# Mutations in a minibinder against a DUF2442 domain

Our target is a bacterial DUF2442 domain-containing protein.

Target sequence: MAKLISVSPLGKDKIYLKYDDELEGEYSLVKLMTKLEYKELLDETMFNSVSVCPKTNDVTWSNGNLICKNALHKQLELLQMARNIGLDLNKL

Starting minibinder: MNEKELKKRFEKLKEKAKELLKDTDIEFSEEWFDEIFKQIIEEKGEEALEQFIKDLEDFIKKNQ

Modelled complex:
Amino acid sequence: MAKLISVSPLGKDKIYLKYDDELEGEYSLVKLMTKLEYKELLDETMFNSVSVCPKTNDVTWSNGNLICKNALHKQLELLQMARNIGLDLNKL
Amino acid sequence: MNEKELKKRFEKLKEKAKELLKDTDIEFSEEWFDEIFKQIIEEKGEEALEQFIKDLEDFIKKNQ
């Protein structure tokens, strides 16, 4: 499976992901942040703590929240497919 | 292939894609896929839908 190279915050509700298979892009966390388990990400300082977990290679925050890198890779693949045919991803 | 047949294929692939993602912290909504189908038909046409369906088939094979 592809390895997550980097993750960085974009604004207050998106992250930018880059994988070693050249897949990269923005991913919106708005829906995730409505869940009780992820409510602390609404705090800007907590949101900006996003990083690549060195042990598991997953996306993580300083409070221990974690998102599987492979799930995000699959999501980005689907978004790239939509982008490739010229769809307006802002309407999704 | 006509739009009705393409919609039937899209619906089957949507269900397979949802199954691939069901055990993650993040999930695709049925609404997301339905909006994709709608945008393609309304703004791009059947040729673009055929291409997206082919790409979705490949995605499913790659990620099984």
């Amino acid at each position: 499976m592809a390895k997550l190279i980097s993750v960085s915050p974009l604004g207050k509700d998106k992250i930018y992901l880059k994988y070693d298979d050249e897949l990269e892009g923005e991913y919106s966390l708005v829906k995730l942040m409505t869940k009780l388990e992820y409510k602390e990400l609404l705090d800007e300082t907590m949101f900006n703590s996003v990083s690549v977990c060195p042990k598991t290679n997953d996306v993580t925050w300083s409070n221990g929240n974690l998102i599987c890198k492979n799930a995000l890779h699959k999501q980005l693949e689907l978004l790239q497919m939509a982008r490739n045919i010229g769809l307006d991803l802002n309407k999704l | 292939m006509n739009e009705k047949e393409l919609k039937k294929r899209f619906e089957k692939l949507k269900e397979k894609a949802k199954e691939l993602l069901k055990d993650t912290d993040i999930e695709f909504s049925e609404e997301w896929f339905d909006e994709i189908f709608k945008q393609i038909i309304e703004e791009k046409g059947e040729e673009a839908l055929e291409q997206f369906i082919k790409d979705l088939e490949d995605f499913i094979k790659k990620n099984q």

Every structure and binding change here is a computed prediction, not an experimental observation.

1. With aspartate in place of the binder's Ser29, the design is predicted to bind more tightly. The serine, in a loop, only grazes target Lys31, whereas aspartate forms a salt bridge with it. That pairing of opposite charges probably explains the gain, although nearby contacts also shift. This mutant becomes the baseline, the design we build on and compare against.

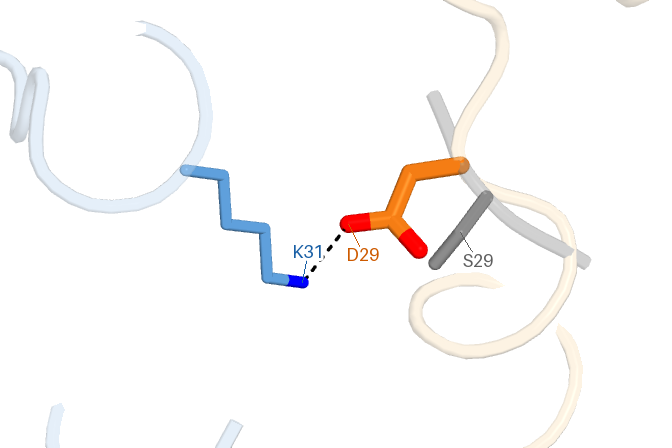
Aspartate (orange) in place of Ser29 (gray), beside target Lys31 (blue). Only one of the repeated predictions is pictured each time, with dashes for its possible hydrogen bonds; the description keeps to bonds found in a majority of the models.

2. With asparagine in place of Asp25 and tyrosine in place of Phe59, predicted binding is reduced. The loop asparagine adds hydrogen bonds to target Tyr38 and the Leu66 backbone, while the tyrosine, in helix 3, adds one to the backbone of target Lys74. These gains don't explain the loss, and we can't assign it to either mutation. The baseline stays.

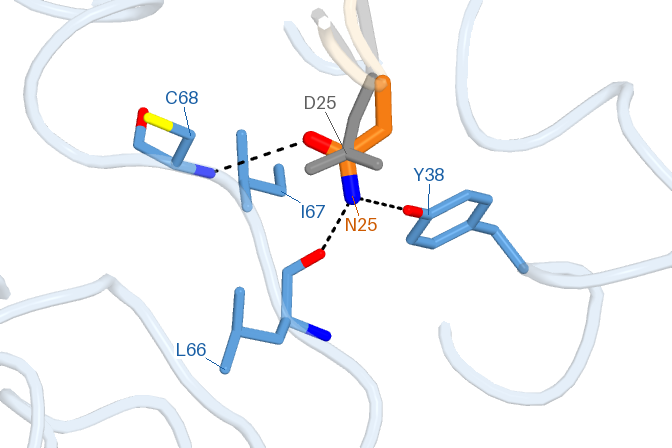
Asparagine in place of Asp25, with target Tyr38, Leu66, Ile67 and Cys68.

3. When we put tryptophan in place of Phe59, computed affinity hardly moves. Both rings lie against target Lys74, Glu77, Leu78 and Met81, and tryptophan adds a hydrogen bond to Glu77. The site seems to accept a larger aromatic without rewarding it, so phenylalanine stays.

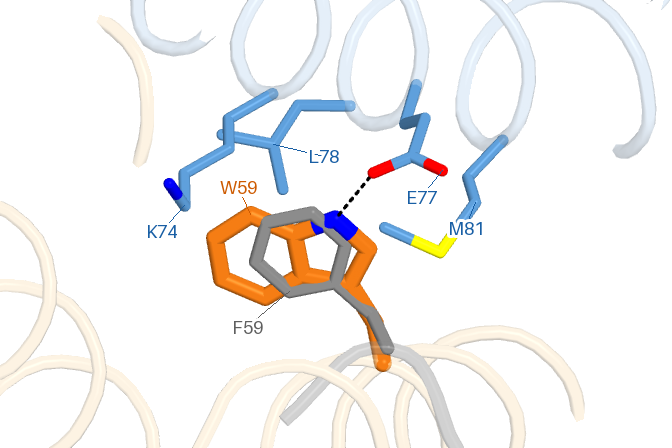
Tryptophan in place of Phe59, among target Lys74, Glu77, Leu78 and Met81.

4. For the mutant with arginine in place of Ile36, we'd expect weaker binding than the baseline's. From helix 2, isoleucine nestles against target Leu87 and Leu92, while arginine only skims them and their neighbors. A long, charged side chain is probably a poor match for this greasy patch, and we keep isoleucine.

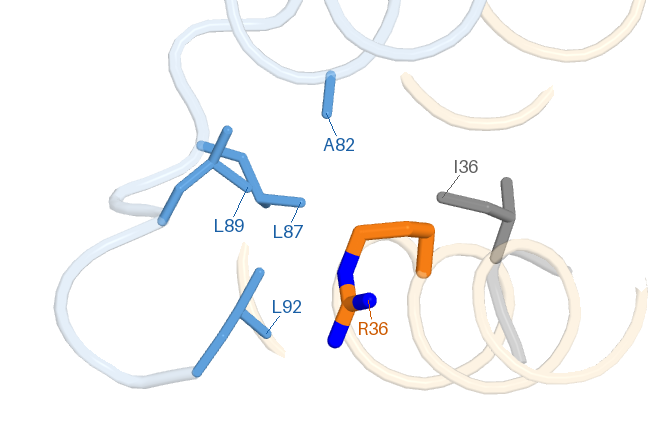
Arginine in place of Ile36, with target Ala82, Leu87, Leu89 and Leu92.

5. For glutamate in place of Asp29 together with tryptophan in place of Phe52, the predicted effect is strongly unfavorable. Glutamate keeps the salt bridge to target Lys31 and also reaches target Tyr27 and Leu79. In helix 3, the larger ring stays on target Ile85 but trades Met81 for Ala82. Extra size at either position might disturb the fit, and neither mutation goes forward.

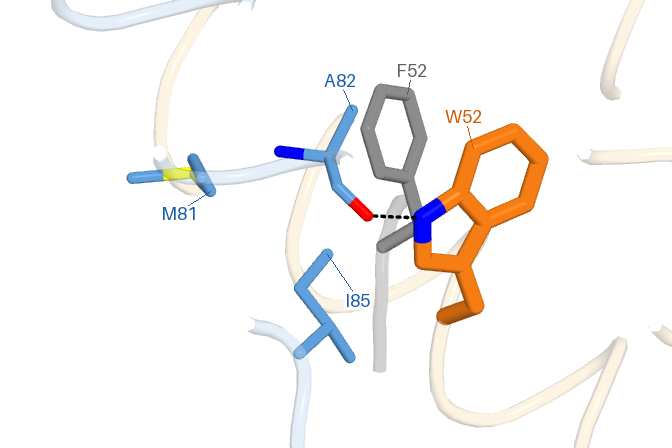
Tryptophan in place of Phe52, near target Met81, Ala82 and Ile85.

6. With phenylalanine in place of Leu21, the binder is predicted to hold about as tightly as the baseline. Leucine, in helix 1, rests on target Lys74, and the ring extends that contact to Gln75 and Leu78. However, the binder's Ile26 and Asp55 lose some packing, which may cancel the benefit. Leucine stays.

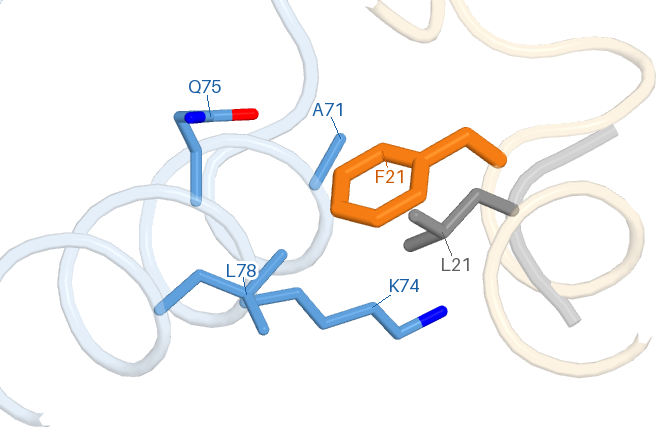
Phenylalanine in place of Leu21, with target Ala71, Lys74, Gln75 and Leu78.

7. With leucine in place of Gln39, modelled binding is roughly maintained. This helix 2 position gives up a hydrogen bond to the backbone of target Lys91 and instead leans on target Leu87, Lys91 and Leu92. The exchange of polar for nonpolar contact looks about even, and the baseline is unchanged.

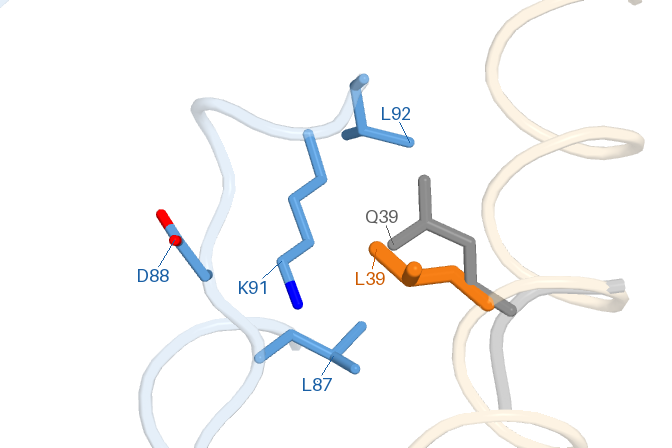
Leucine in place of Gln39, alongside target Leu87, Asp88, Lys91 and Leu92.

8. With valine in place of Leu56 and serine in place of Lys62, computed affinity moves sharply downward. Both sit in helix 3. Valine keeps leucine's contact with target Met81 and adds Leu78, but the short, neutral serine loses lysine's salt bridge to target Glu77. That is a plausible cause, although valine also suits helices less well than leucine, and we can't separate the two. We drop both.

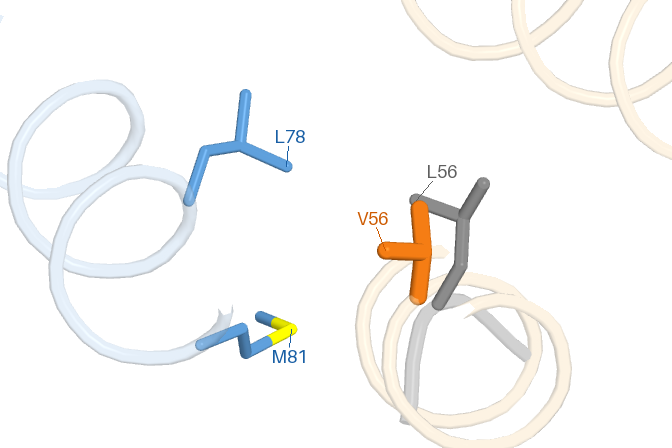
Valine in place of Leu56, with target Leu78 and Met81.

9. For aspartate in place of Glu27, we'd expect binding on par with the baseline's. The shorter loop residue no longer lies along target Lys35 but still forms the salt bridge with it, suggesting that the extra packing matters little. We stay with glutamate.

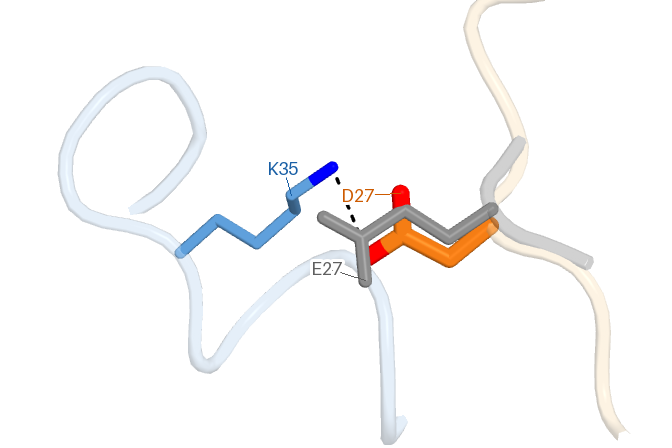
Aspartate in place of Glu27, next to target Lys35.

10. Tyrosine in place of Phe33 has an unfavorable effect on predicted binding. Phenylalanine, in helix 2, sits against target Leu78, which tyrosine scarcely reaches. The added hydroxyl may be hard to accommodate in nonpolar surroundings. Phenylalanine remains.

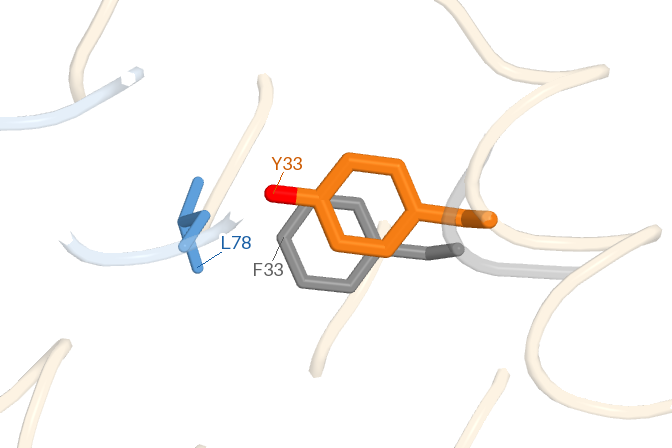
Tyrosine in place of Phe33, with target Leu78.

11. With glutamate in place of Asp29, now on its own, the design is predicted to bind less tightly. The salt bridge to target Lys31 survives, so charge alone seems insufficient. The longer side chain may displace the loop, since binder Ile26 and Glu27 lose packing against target Tyr27 and Lys35, respectively. The decline is smaller than in mutant 5, suggesting that the tryptophan there added harm. Aspartate stays.

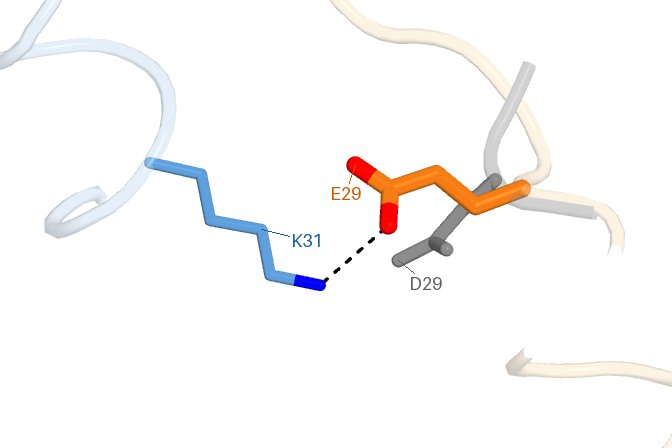
Glutamate in place of Asp29, beside target Lys31.

12. With leucine in place of Phe59, modelled binding is greatly reduced. Leucine still meets target Glu77, Leu78 and Met81, but both it and binder Leu21 lose hold of target Lys74. Since tryptophan is tolerated here, the site appears to need the breadth of an aromatic ring. We keep the baseline.

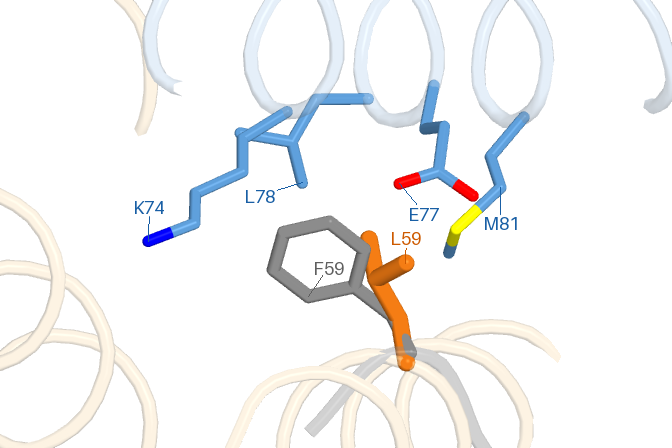
Leucine in place of Phe59, among target Lys74, Glu77, Leu78 and Met81.

13. When we put alanine in place of Glu35, computed affinity stays about level. This helix 2 residue loses most of its contact with target Leu92, while binder Glu43 gains a salt bridge to target Lys91. Either the lost contact is minor or nearby changes make up for it. The mutation isn't kept.

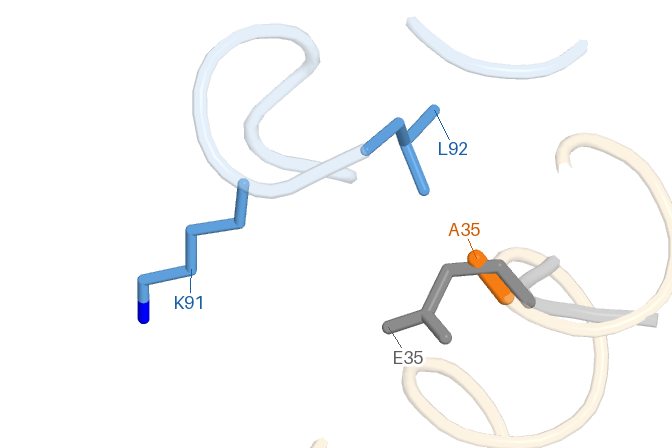
Alanine in place of Glu35, near target Lys91 and Leu92.

14. For serine in place of Glu27 plus glycine in place of Phe33, we'd expect far weaker binding than the baseline's. Position 27 loses its salt bridge to target Lys35, although its backbone gains a hydrogen bond to target Gln75. Glycine gives up the contact with target Leu78 and may also loosen helix 2. Either mutation could contribute, and both are discarded.

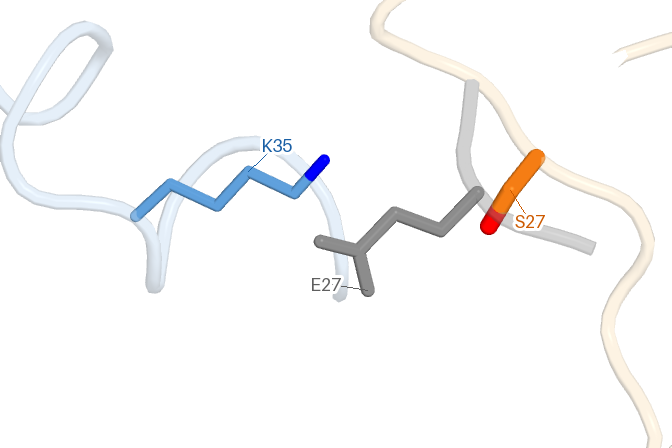
Serine in place of Glu27, with target Lys35.

15. For methionine in place of Phe33, the predicted effect is unfavorable. Although nonpolar, this flexible side chain finds no lasting contact with the target, where phenylalanine meets Leu78. Taken with the tyrosine result, this suggests a preference for a rigid, wholly nonpolar ring. The baseline stands.

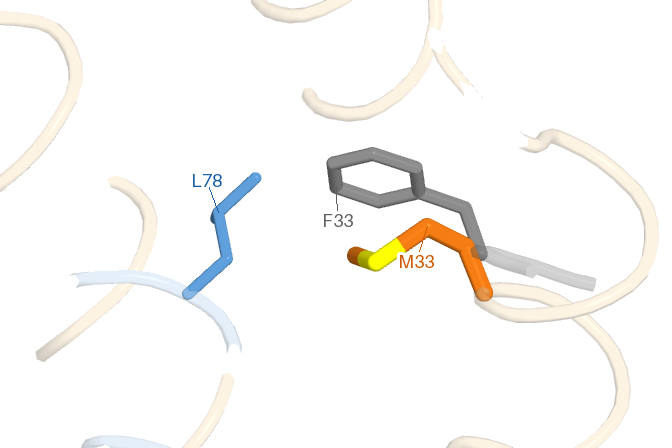
Methionine in place of Phe33, with target Leu78.

16. With valine in place of Phe28 and methionine in place of Gln39, the design is predicted to bind more tightly. The baseline's Phe28 has no stable partner on the target. Valine settles against target Gln75, Leu78 and Leu79, its backbone hydrogen-bonds to Gln75, and neighboring loop contacts rearrange. Methionine swaps glutamine's hydrogen bond for packing against target Leu87, Lys91 and Leu92. Leucine makes similar contacts without benefit in mutant 7, but neither new mutation is tested alone, so the credit belongs to the pair. Both join Asp29 in the baseline.

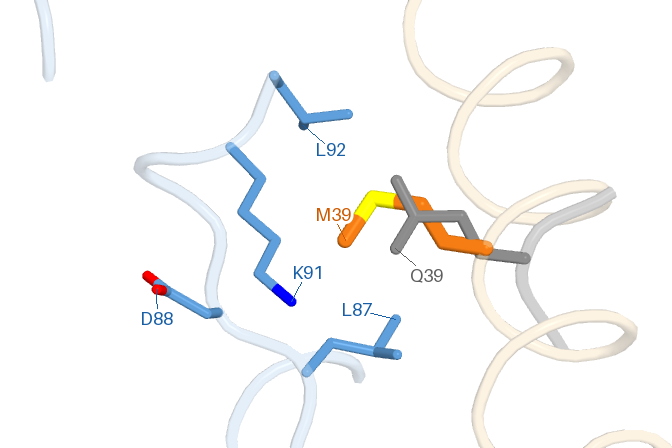
Methionine in place of Gln39, alongside target Leu87, Asp88, Lys91 and Leu92.

17. With glycine in place of Ile26, modelled binding is enhanced. Isoleucine presses on target Tyr27 and Leu32, whereas glycine only brushes target Tyr27, Lys31 and Gln75, so these contacts don't explain the gain. Perhaps glycine's backbone freedom lets the loop sit more comfortably, and binder Asp25 does now rest on target Lys35. Glycine enters the baseline.

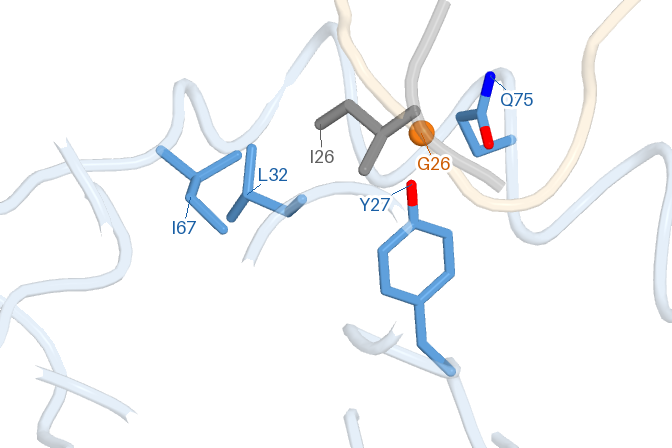
Glycine in place of Ile26, with target Tyr27, Leu32, Ile67 and Gln75.

18. With glutamine in place of the binder's Glu31, computed affinity is essentially unmoved. Both side chains, from helix 2, make only glancing contact with target Lys31, so the charge probably contributes little. We keep glutamate.

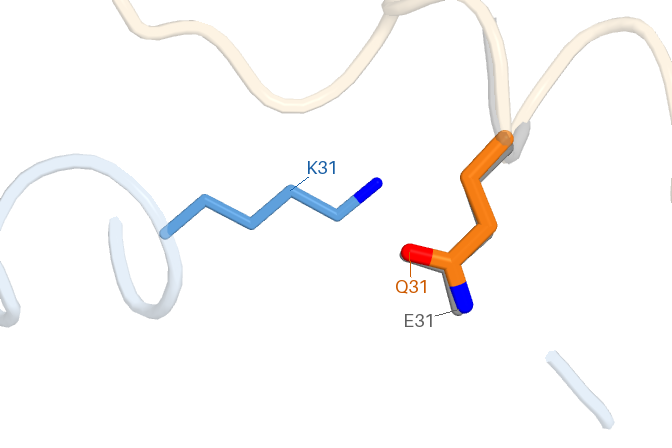
Glutamine in place of binder Glu31, near target Lys31.

The best design overall is mutant 17, which carries Gly26, Val28, Asp29 and Met39. It is predicted to bind far better than the starting design, and its interface is modelled with confidence.

Final sequence: MNEKELKKRFEKLKEKAKELLKDTDGEVDEEWFDEIFKMIIEEKGEEALEQFIKDLEDFIKKNQ

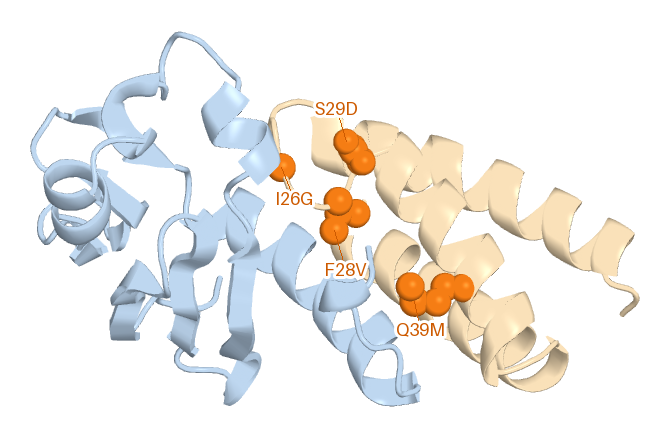
The final complex, with the target in pale blue, the binder in pale orange and the side chains that differ from the start as orange spheres.

So what does this target want from a binder? The predictions favor nonpolar cover along the target's stretch from Lys74 to Leu92. Binder Leu21 and Phe59 meet target Lys74 and Leu78, while binder Trp32 and Phe52 between them cover target Leu78, Leu79, Met81, Ala82 and Ile85. Farther along, binder Ile36, Met39 and Ile40 gather around target Leu87. Position 59 does well with phenylalanine or tryptophan. Phenylalanine is also the best residue tried at position 33, although it makes no firm target contact in the final design.

In the binder's loop, the predictions favor a short acid at 29 facing target Lys31, valine at 28 in combination with methionine at 39, and, once that pair is present, glycine at 26. In this arrangement, the backbones of binder Glu27 and Val28 hydrogen-bond to target Gln75. Elsewhere, salt bridges link binder Glu43 to target Lys91 and binder Lys62 to target Glu77.

The predictions argue against arginine at 36, leucine at 59, glutamate at 29, and tyrosine or methionine at 33. Enlarging Phe52, removing the charge of Lys62 and the changes in mutants 2 and 14 also look risky, though that evidence comes only from paired mutations. Binder positions 21, 27, 31 and 35 tolerate the single mutations tried, and added contacts alone are no guarantee of better predicted binding.